# Substitutions in an antibody Fv against L-dopachrome isomerase

The target is a bacterial L-dopachrome isomerase: MPFIDSKITVKMSEEKKEAIKTELGQAVSILSKPESFLMVGFDDEYCLYMGGSKLEKGAFVAVSLFGNASSEACEKMTAEICRIYEQQLGIPQDKVYVSYTGVRDWGWNGRNL

The starting Fv, with its heavy and light chains each numbered sequentially: VH: DVQLQESGPSLVKPSQTLSLTCSVTGDSVKIISLSWIRKFPGNRLEYMGYVTYHGVTDYNPSLKSRISITRDTSKNQYYLDLNSVTTEDTATYYCANIWLDYWGQGTLVTVSA VL: DIVLTQSPATLSVTPGNSVSLSCRASQSVYIFLHWYQQKSHESPRLLIKYAEERESGIPSRFRGRGRGTRFRLSINSVETEDFGMYFCQQSFEQPFTFGGGTKLEIK

Here is the predicted structure of the unmutated complex.
Amino acid sequence: MPFIDSKITVKMSEEKKEAIKTELGQAVSILSKPESFLMVGFDDEYCLYMGGSKLEKGAFVAVSLFGNASSEACEKMTAEICRIYEQQLGIPQDKVYVSYTGVRDWGWNGRNL
Amino acid sequence: DVQLQESGPSLVKPSQTLSLTCSVTGDSVKIISLSWIRKFPGNRLEYMGYVTYHGVTDYNPSLKSRISITRDTSKNQYYLDLNSVTTEDTATYYCANIWLDYWGQGTLVTVSA
Amino acid sequence: DIVLTQSPATLSVTPGNSVSLSCRASQSVYIFLHWYQQKSHESPRLLIKYAEERESGIPSRFRGRGRGTRFRLSINSVETEDFGMYFCQQSFEQPFTFGGGTKLEIK
């Protein structure tokens, strides 16, 4: 039950959305989560400020997990997410934030887990 | 169309290191997240640990300092090393993907003087 | 570690009859409970994933139910190829763990 929600300053073509979705789907195993329940969302052309300055290229990536992942797994996932966005969209890694939230109550298919 | 096959010695002496190889073949999968599992006499299964697509490892605490899971991505091979074995390590060893949907055929390893 | 307790340890059935196998977890694993079949000299085969979702190619006579700590695998109208070992496995928390198994045998 992972959800990767990316707020991204640059415009994304449908081809780029598909490519990044595919790479994130492969990467989610780092968190011991199957891709079959993964949702990936993109908010492109998003207005972000960092340190008071508007980011030309930047991203905020929120990873929601039902249950938990180890800090080591999260660190490796952050490295992979940063690599993906740098390679695919040219976003400098120091302009990418990744956060992880373990969620206690998760609804799916008309009921909570 | 992914196939997993375990290989290695069928007999290992106590105090030695048990070393096994899992070879991954097939069209559409280049690098996978891979687990090692063993089945003891008497049908008890034990999850030993995994290595993810990105190289993150995690080991069953029961095997802590004795286990190492490594890989060679250029050969599409994955390795299990279990140090300081005893007769209690006699089992059939399997590799499988991290979600345990597909498994190798298994290889029996006997630990005996 | 999350302990999975399977019962009964052995279940004898005449082909054509229906059976139900039990798996109980020591703490909630939510829906992260899976069922495997293992016949003699074969590798485990995934039957049911996430408590209730049948794996592709698995006959509809296999049905999983449950969530939390109590799970069941039902086999309607058991066929001769169904005899063997059945294991439950949880994937909620590392290390992943397996139940002790239920042997399904001909009566």

Every structure and binding outcome here comes from prediction, and none has been measured.

## Heavy Ser33His

Q: What does heavy Ser33His do in CDR-H1?

A: It is predicted to strengthen binding. Serine hydrogen-bonds to target Ser29, whereas histidine rests against that residue and hydrogen-bonds to the backbone of target Gln26. Nearby packing shifts too, with heavy Ile31 now meeting target Gln26. A larger polar side chain seems to reach this helix better, and the mutant becomes the current lead.

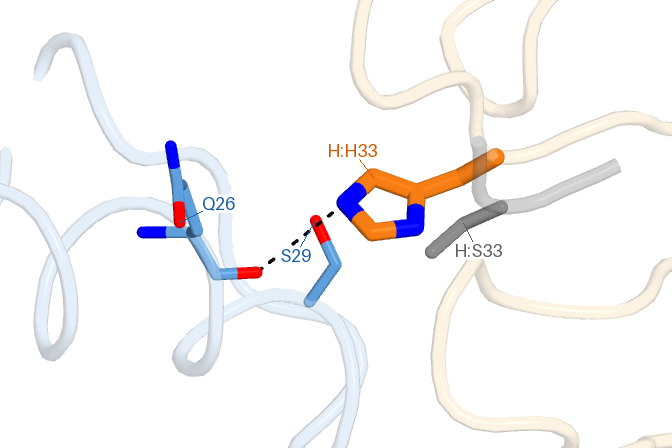
Heavy Ser33His, with the old side chain gray, the new one orange, and target Gln26 and Ser29 blue. Here and below, any dashes link polar atoms that lie close in one sampled model; the discussion ignores those that don't recur across predictions.

## Light Ile31Val

Q: How does light Ile31Val fare in CDR-L1?

A: It is computed to be unfavorable and is dropped. Isoleucine lies against target Trp108 and Leu113, while valine only grazes target Met1 and Leu113. This hydrophobic patch probably needs the extra carbon's reach.

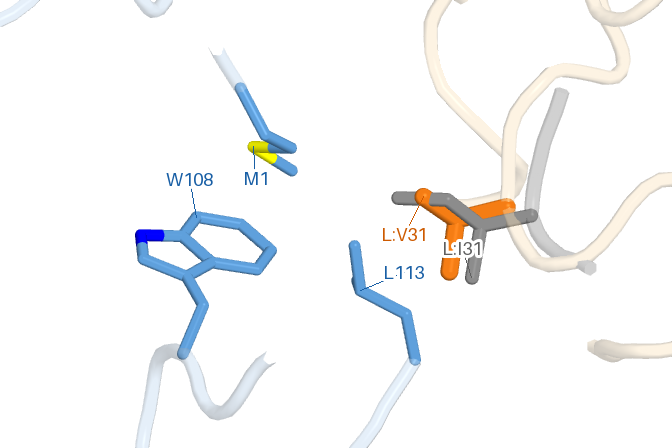
Light Ile31Val beside target Met1, Trp108 and Leu113.

## Heavy Ile31Asp/Trp99Tyr

Q: What follows from heavy Ile31Asp/Trp99Tyr, in CDR-H1 and CDR-H3?

A: Binding is predicted to weaken greatly, so the current lead stands. Aspartate gives up most of isoleucine's contact with target Gln26. Tryptophan covers target Ser32, Lys33 and Pro34; tyrosine retains only the proline, adding a hydrogen bond to the backbone of target Glu35. Lost packing at either site could be responsible.

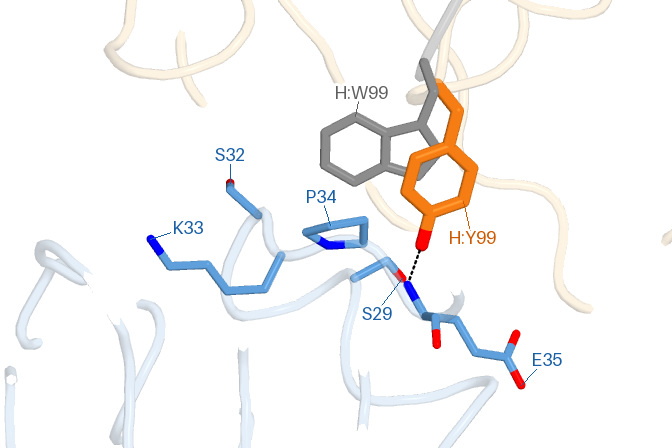
Heavy Trp99Tyr along target Ser32, Lys33, Pro34 and Glu35.

## Light Phe32Arg

Q: What is the effect of light Phe32Arg in CDR-L1?

A: The substitution is computed to be highly unfavorable and is not kept. Phenylalanine sits against target Phe66, and a charge plausibly suits that aromatic surface poorly. The mutant cannot be placed reliably, so arginine's contacts are unknown.

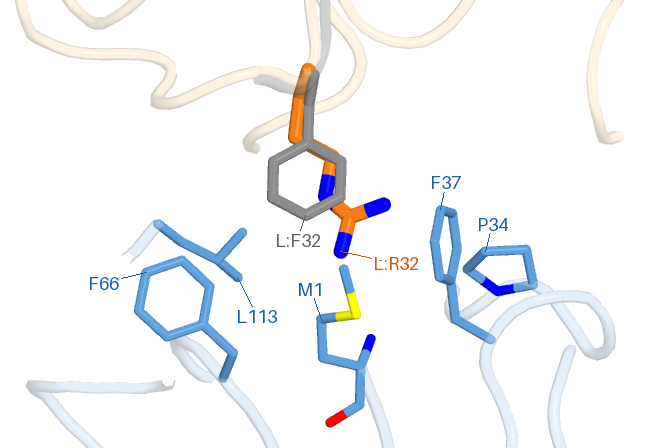
Light Phe32Arg, overlaid on the earlier design's pose, near target Phe37, Phe66 and Leu113.

## Heavy Tyr50Ile

Q: How does CDR-H2 respond to heavy Tyr50Ile?

A: Predicted binding weakens sharply, and tyrosine stays. It hydrogen-bonds to target Ser32, whereas isoleucine finds no consistent contact. Hydroxyl and ring disappear together, so the cause may be the ring's lost bulk and reach rather than the hydrogen bond.

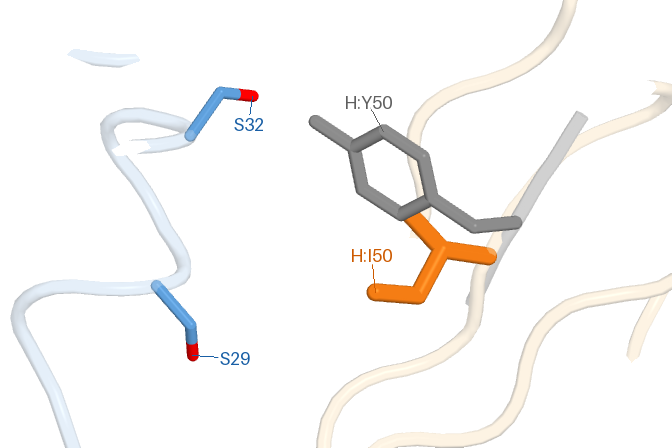
Heavy Tyr50Ile near target Ser29 and Ser32.

## Heavy Ile31Lys/Trp99Phe

Q: What happens with heavy Ile31Lys/Trp99Phe?

A: The pair is computed to be favorable and joins the current lead. Phenylalanine preserves tryptophan's packing on target Ser32, Lys33 and Pro34 with a smaller ring. Lysine only brushes target Gln26, where isoleucine packs, and light Gln94 loses its hydrogen bond to target Ser32. These contacts do not explain the gain.

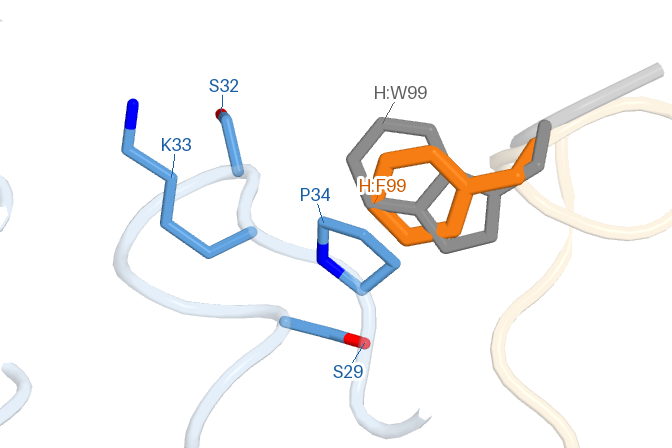
Heavy Trp99Phe beside target Ser32, Lys33 and Pro34.

## Heavy Tyr50Phe/His54Arg

Q: How does heavy Tyr50Phe/His54Arg affect binding?

A: It is predicted to strengthen binding greatly, and both substitutions carry forward. Phenylalanine trades tyrosine's hydrogen bond to target Ser32 for hydrophobic contact with target Ile30. Arginine replaces histidine's hydrogen bond to target Glu80 with a salt bridge, and lies against target Arg83 despite their like charges.

Hydrogen bonds also form from the heavy Thr57 backbone to target Lys76, and from light Gln94 to target Ser32. Both the packing and the salt bridge plausibly help, but their shares are unresolved.

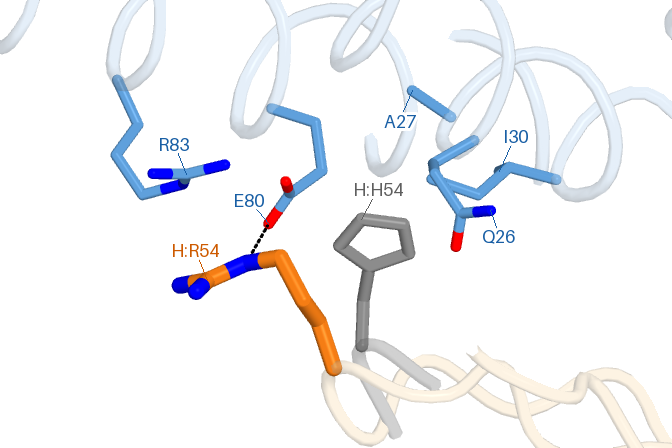
Heavy His54Arg among target Gln26, Ala27, Glu80 and Arg83.

## Heavy Arg54Asp/Phe99Met

Q: What comes of heavy Arg54Asp/Phe99Met?

A: This mutant is computed to be strongly unfavorable and is discarded. Aspartate forms a salt bridge with target Arg83 but faces the like charges of target Glu23 and Glu80. Methionine merely skims target Ser32 and Pro34, which phenylalanine covers. Repulsion and looser packing may both contribute.

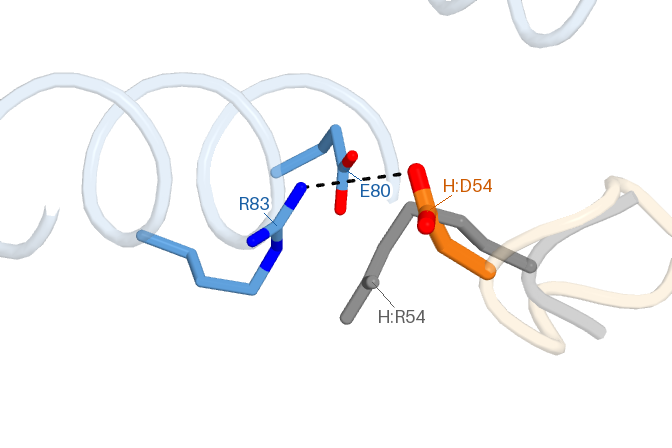
Heavy Arg54Asp near target Glu80 and Arg83.

## Heavy Phe99Trp

Q: What does heavy Phe99Trp do on its own?

A: It is predicted to weaken binding greatly, so phenylalanine remains. Both rings contact target Ser32, Lys33 and Pro34, leaving the difference unexplained. Still, this isolates a preference for phenylalanine in the current lead, and suggests that heavy Trp99Phe contributes to the earlier gain.

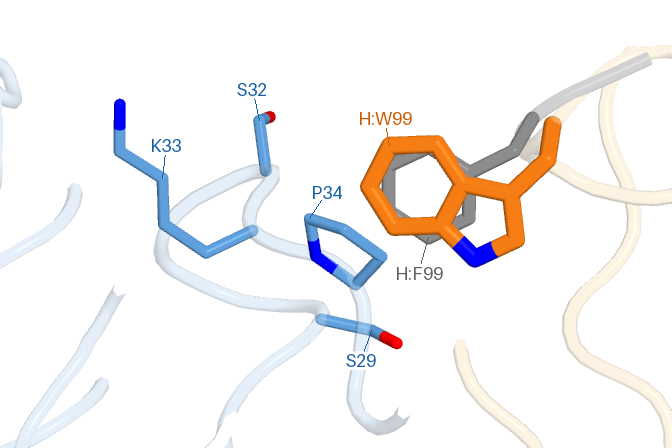
Heavy Phe99Trp alongside target Ser32, Lys33 and Pro34.

## Heavy Lys31Ile/Arg54His

Q: How does heavy Lys31Ile/Arg54His, restoring two starting residues, compare?

A: It is computed to be unfavorable, and neither is kept. Isoleucine and histidine both settle against target Gln26, but the salt bridge to target Glu80 disappears, as does heavy Thr57's backbone hydrogen bond to target Lys76. The new packing apparently cannot repay those losses.

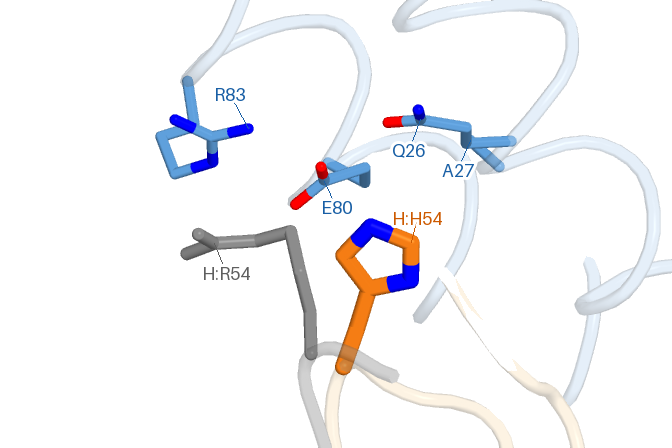
Heavy Arg54His with target Gln26, Glu80 and Arg83.

## Heavy His33Tyr/Phe99Trp

Q: What results from heavy His33Tyr/Phe99Trp?

A: Binding is predicted to weaken substantially, leaving the current lead unchanged. Tyrosine keeps histidine's hydrogen bond to the target Gln26 backbone but loses the one to its side chain. Tryptophan gives up target Ser32. Since heavy Phe99Trp is already costly alone, tyrosine's effect is uncertain.

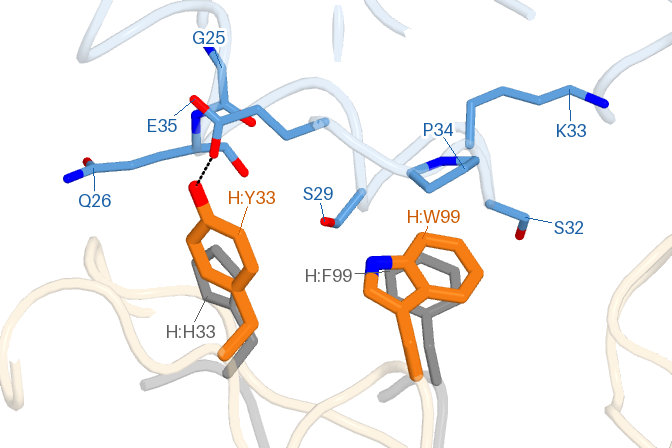
Heavy His33Tyr/Phe99Trp around target Gln26, Ser29, Lys33 and Pro34.

## Heavy Phe99Trp/light Gln94Arg

Q: What happens when heavy Phe99Trp accompanies light Gln94Arg in CDR-L3?

A: The combination is computed to be very unfavorable and is set aside. Arginine keeps glutamine's contacts with target Ser32 and adds a hydrogen bond to the target Ile30 backbone. Tryptophan gains packing on target Ser29 while heavy His33 loses it. Tryptophan alone may account for the outcome.

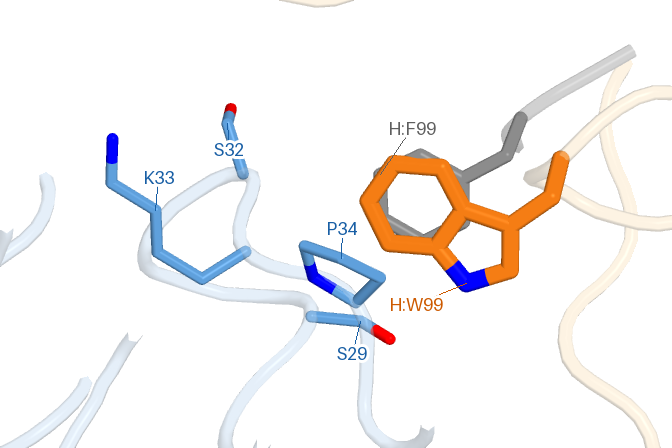
Heavy Phe99Trp near target Ser29, Ser32, Lys33 and Pro34.

## Heavy His33Ser/Phe99Trp

Q: How does heavy His33Ser/Phe99Trp fare?

A: Predicted binding weakens steeply, and the current lead holds. Serine loses histidine's hydrogen bonds to target Gln26 and scarcely reaches target Ser29, which tryptophan now contacts. Both incoming residues are the poorer choice in single comparisons, so both may contribute.

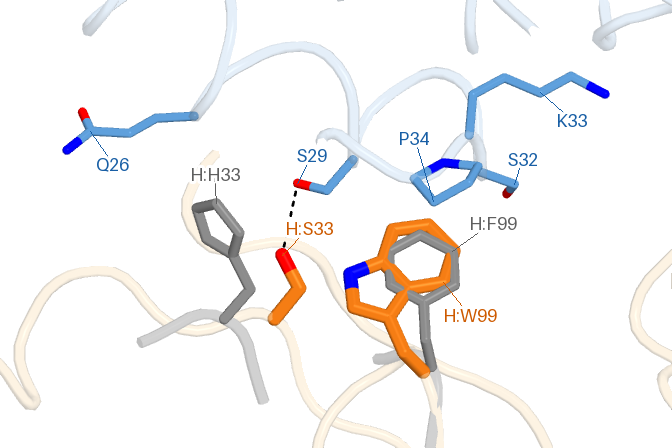
Heavy His33Ser/Phe99Trp beside target Gln26, Ser29, Ser32 and Pro34.

## Heavy Arg54Lys/light Phe92Ala

Q: What is the effect of heavy Arg54Lys/light Phe92Ala?

A: It is computed to be highly unfavorable and goes no further. Lysine touches target Glu80 without arginine's salt bridge and remains near the positive target Arg83. In CDR-L3, alanine forfeits phenylalanine's packing on target Phe66 and Gly67. Either loss could dominate.

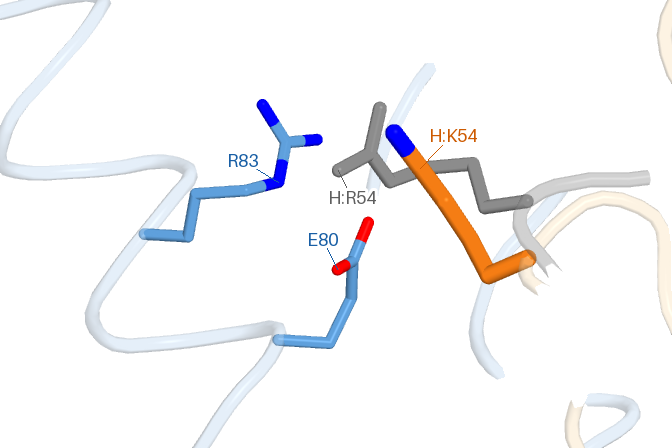
Heavy Arg54Lys beside target Glu80 and Arg83.

## Heavy Arg54Glu/light Phe32Trp

Q: What follows from heavy Arg54Glu/light Phe32Trp?

A: The pair is predicted to weaken binding greatly and is dropped. Glutamate puts a like charge beside target Glu80 in place of the salt bridge. Tryptophan keeps target Phe66 and adds target Met1 and Leu113. Repulsion is a plausible cause, though the larger ring may also cost something.

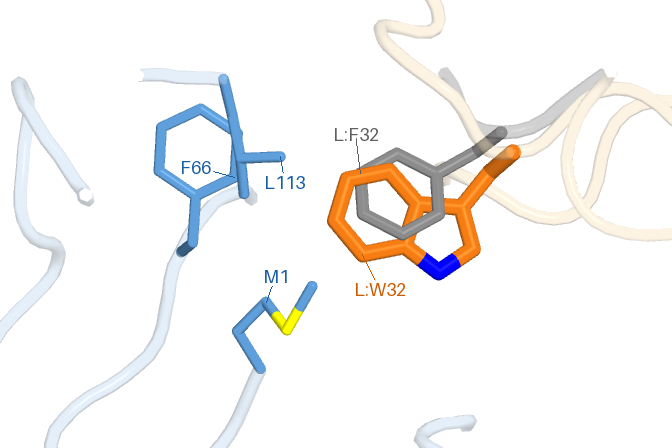
Light Phe32Trp among target Met1, Phe66 and Leu113.

## Heavy Phe99Leu/light Phe32Trp

Q: How does heavy Phe99Leu/light Phe32Trp compare with the current lead?

A: It is computed to be strongly unfavorable and is not adopted. Leucine holds target Pro34 but loses target Ser32 and Lys33. Tryptophan here leaves target Phe66 for target Pro34 and Phe37. Poorer fit at either site could explain the result.

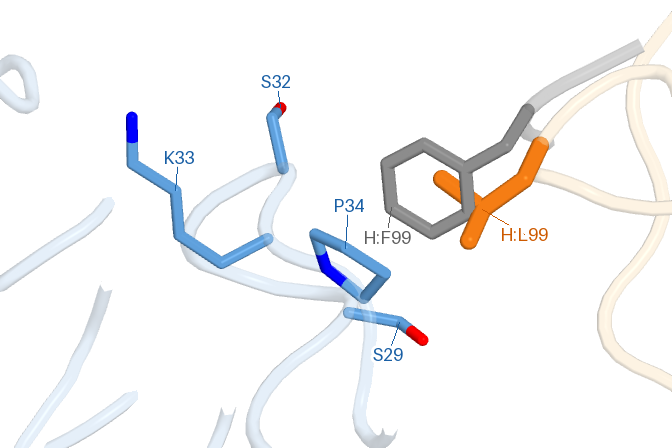
Heavy Phe99Leu along target Ser32, Lys33 and Pro34.

## Heavy Ile31Lys/Ser33His/Tyr50Phe/His54Arg/Trp99Phe

The best design carries these substitutions, has a confidently modelled interface, and is predicted to bind far more strongly than the start: VH: DVQLQESGPSLVKPSQTLSLTCSVTGDSVKKIHLSWIRKFPGNRLEYMGFVTYRGVTDYNPSLKSRISITRDTSKNQYYLDLNSVTTEDTATYYCANIFLDYWGQGTLVTVSA VL: DIVLTQSPATLSVTPGNSVSLSCRASQSVYIFLHWYQQKSHESPRLLIKYAEERESGIPSRFRGRGRGTRFRLSINSVETEDFGMYFCQQSFEQPFTFGGGTKLEIK

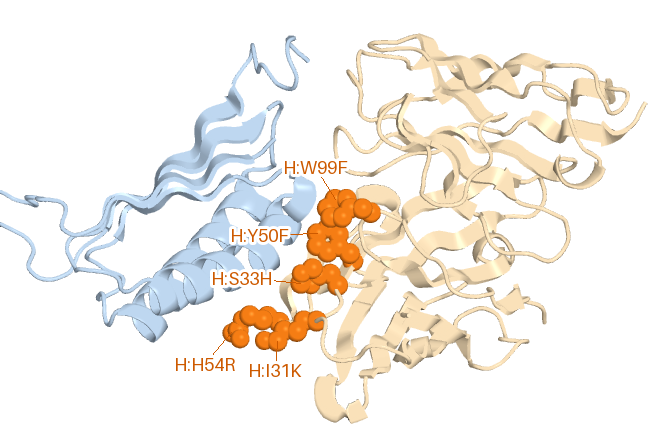
The whole complex, with the target pale blue, the binder pale orange and the substituted side chains as orange spheres.

Along the target's helices, the predictions favor histidine at heavy 33, hydrogen-bonding to target Gln26. They also favor phenylalanine at heavy 50, against target Ile30, together with arginine at heavy 54, paired with target Glu80. Over the target loop from Ser32 to Pro34, they prefer phenylalanine at heavy 99. Heavy Lys31 is never tested alone, so its value is unknown.

On the light chain, they favor keeping hydrophobic contacts: light Ile31 on target Leu113, and light Phe32 and possibly light Phe92 on target Phe66.

They argue against tryptophan at heavy 99, isoleucine at heavy 50, valine at light 31 and arginine at light 32. Acids at heavy 54, and tyrosine, methionine or leucine at heavy 99, also look unpromising, though these are tested only alongside other substitutions.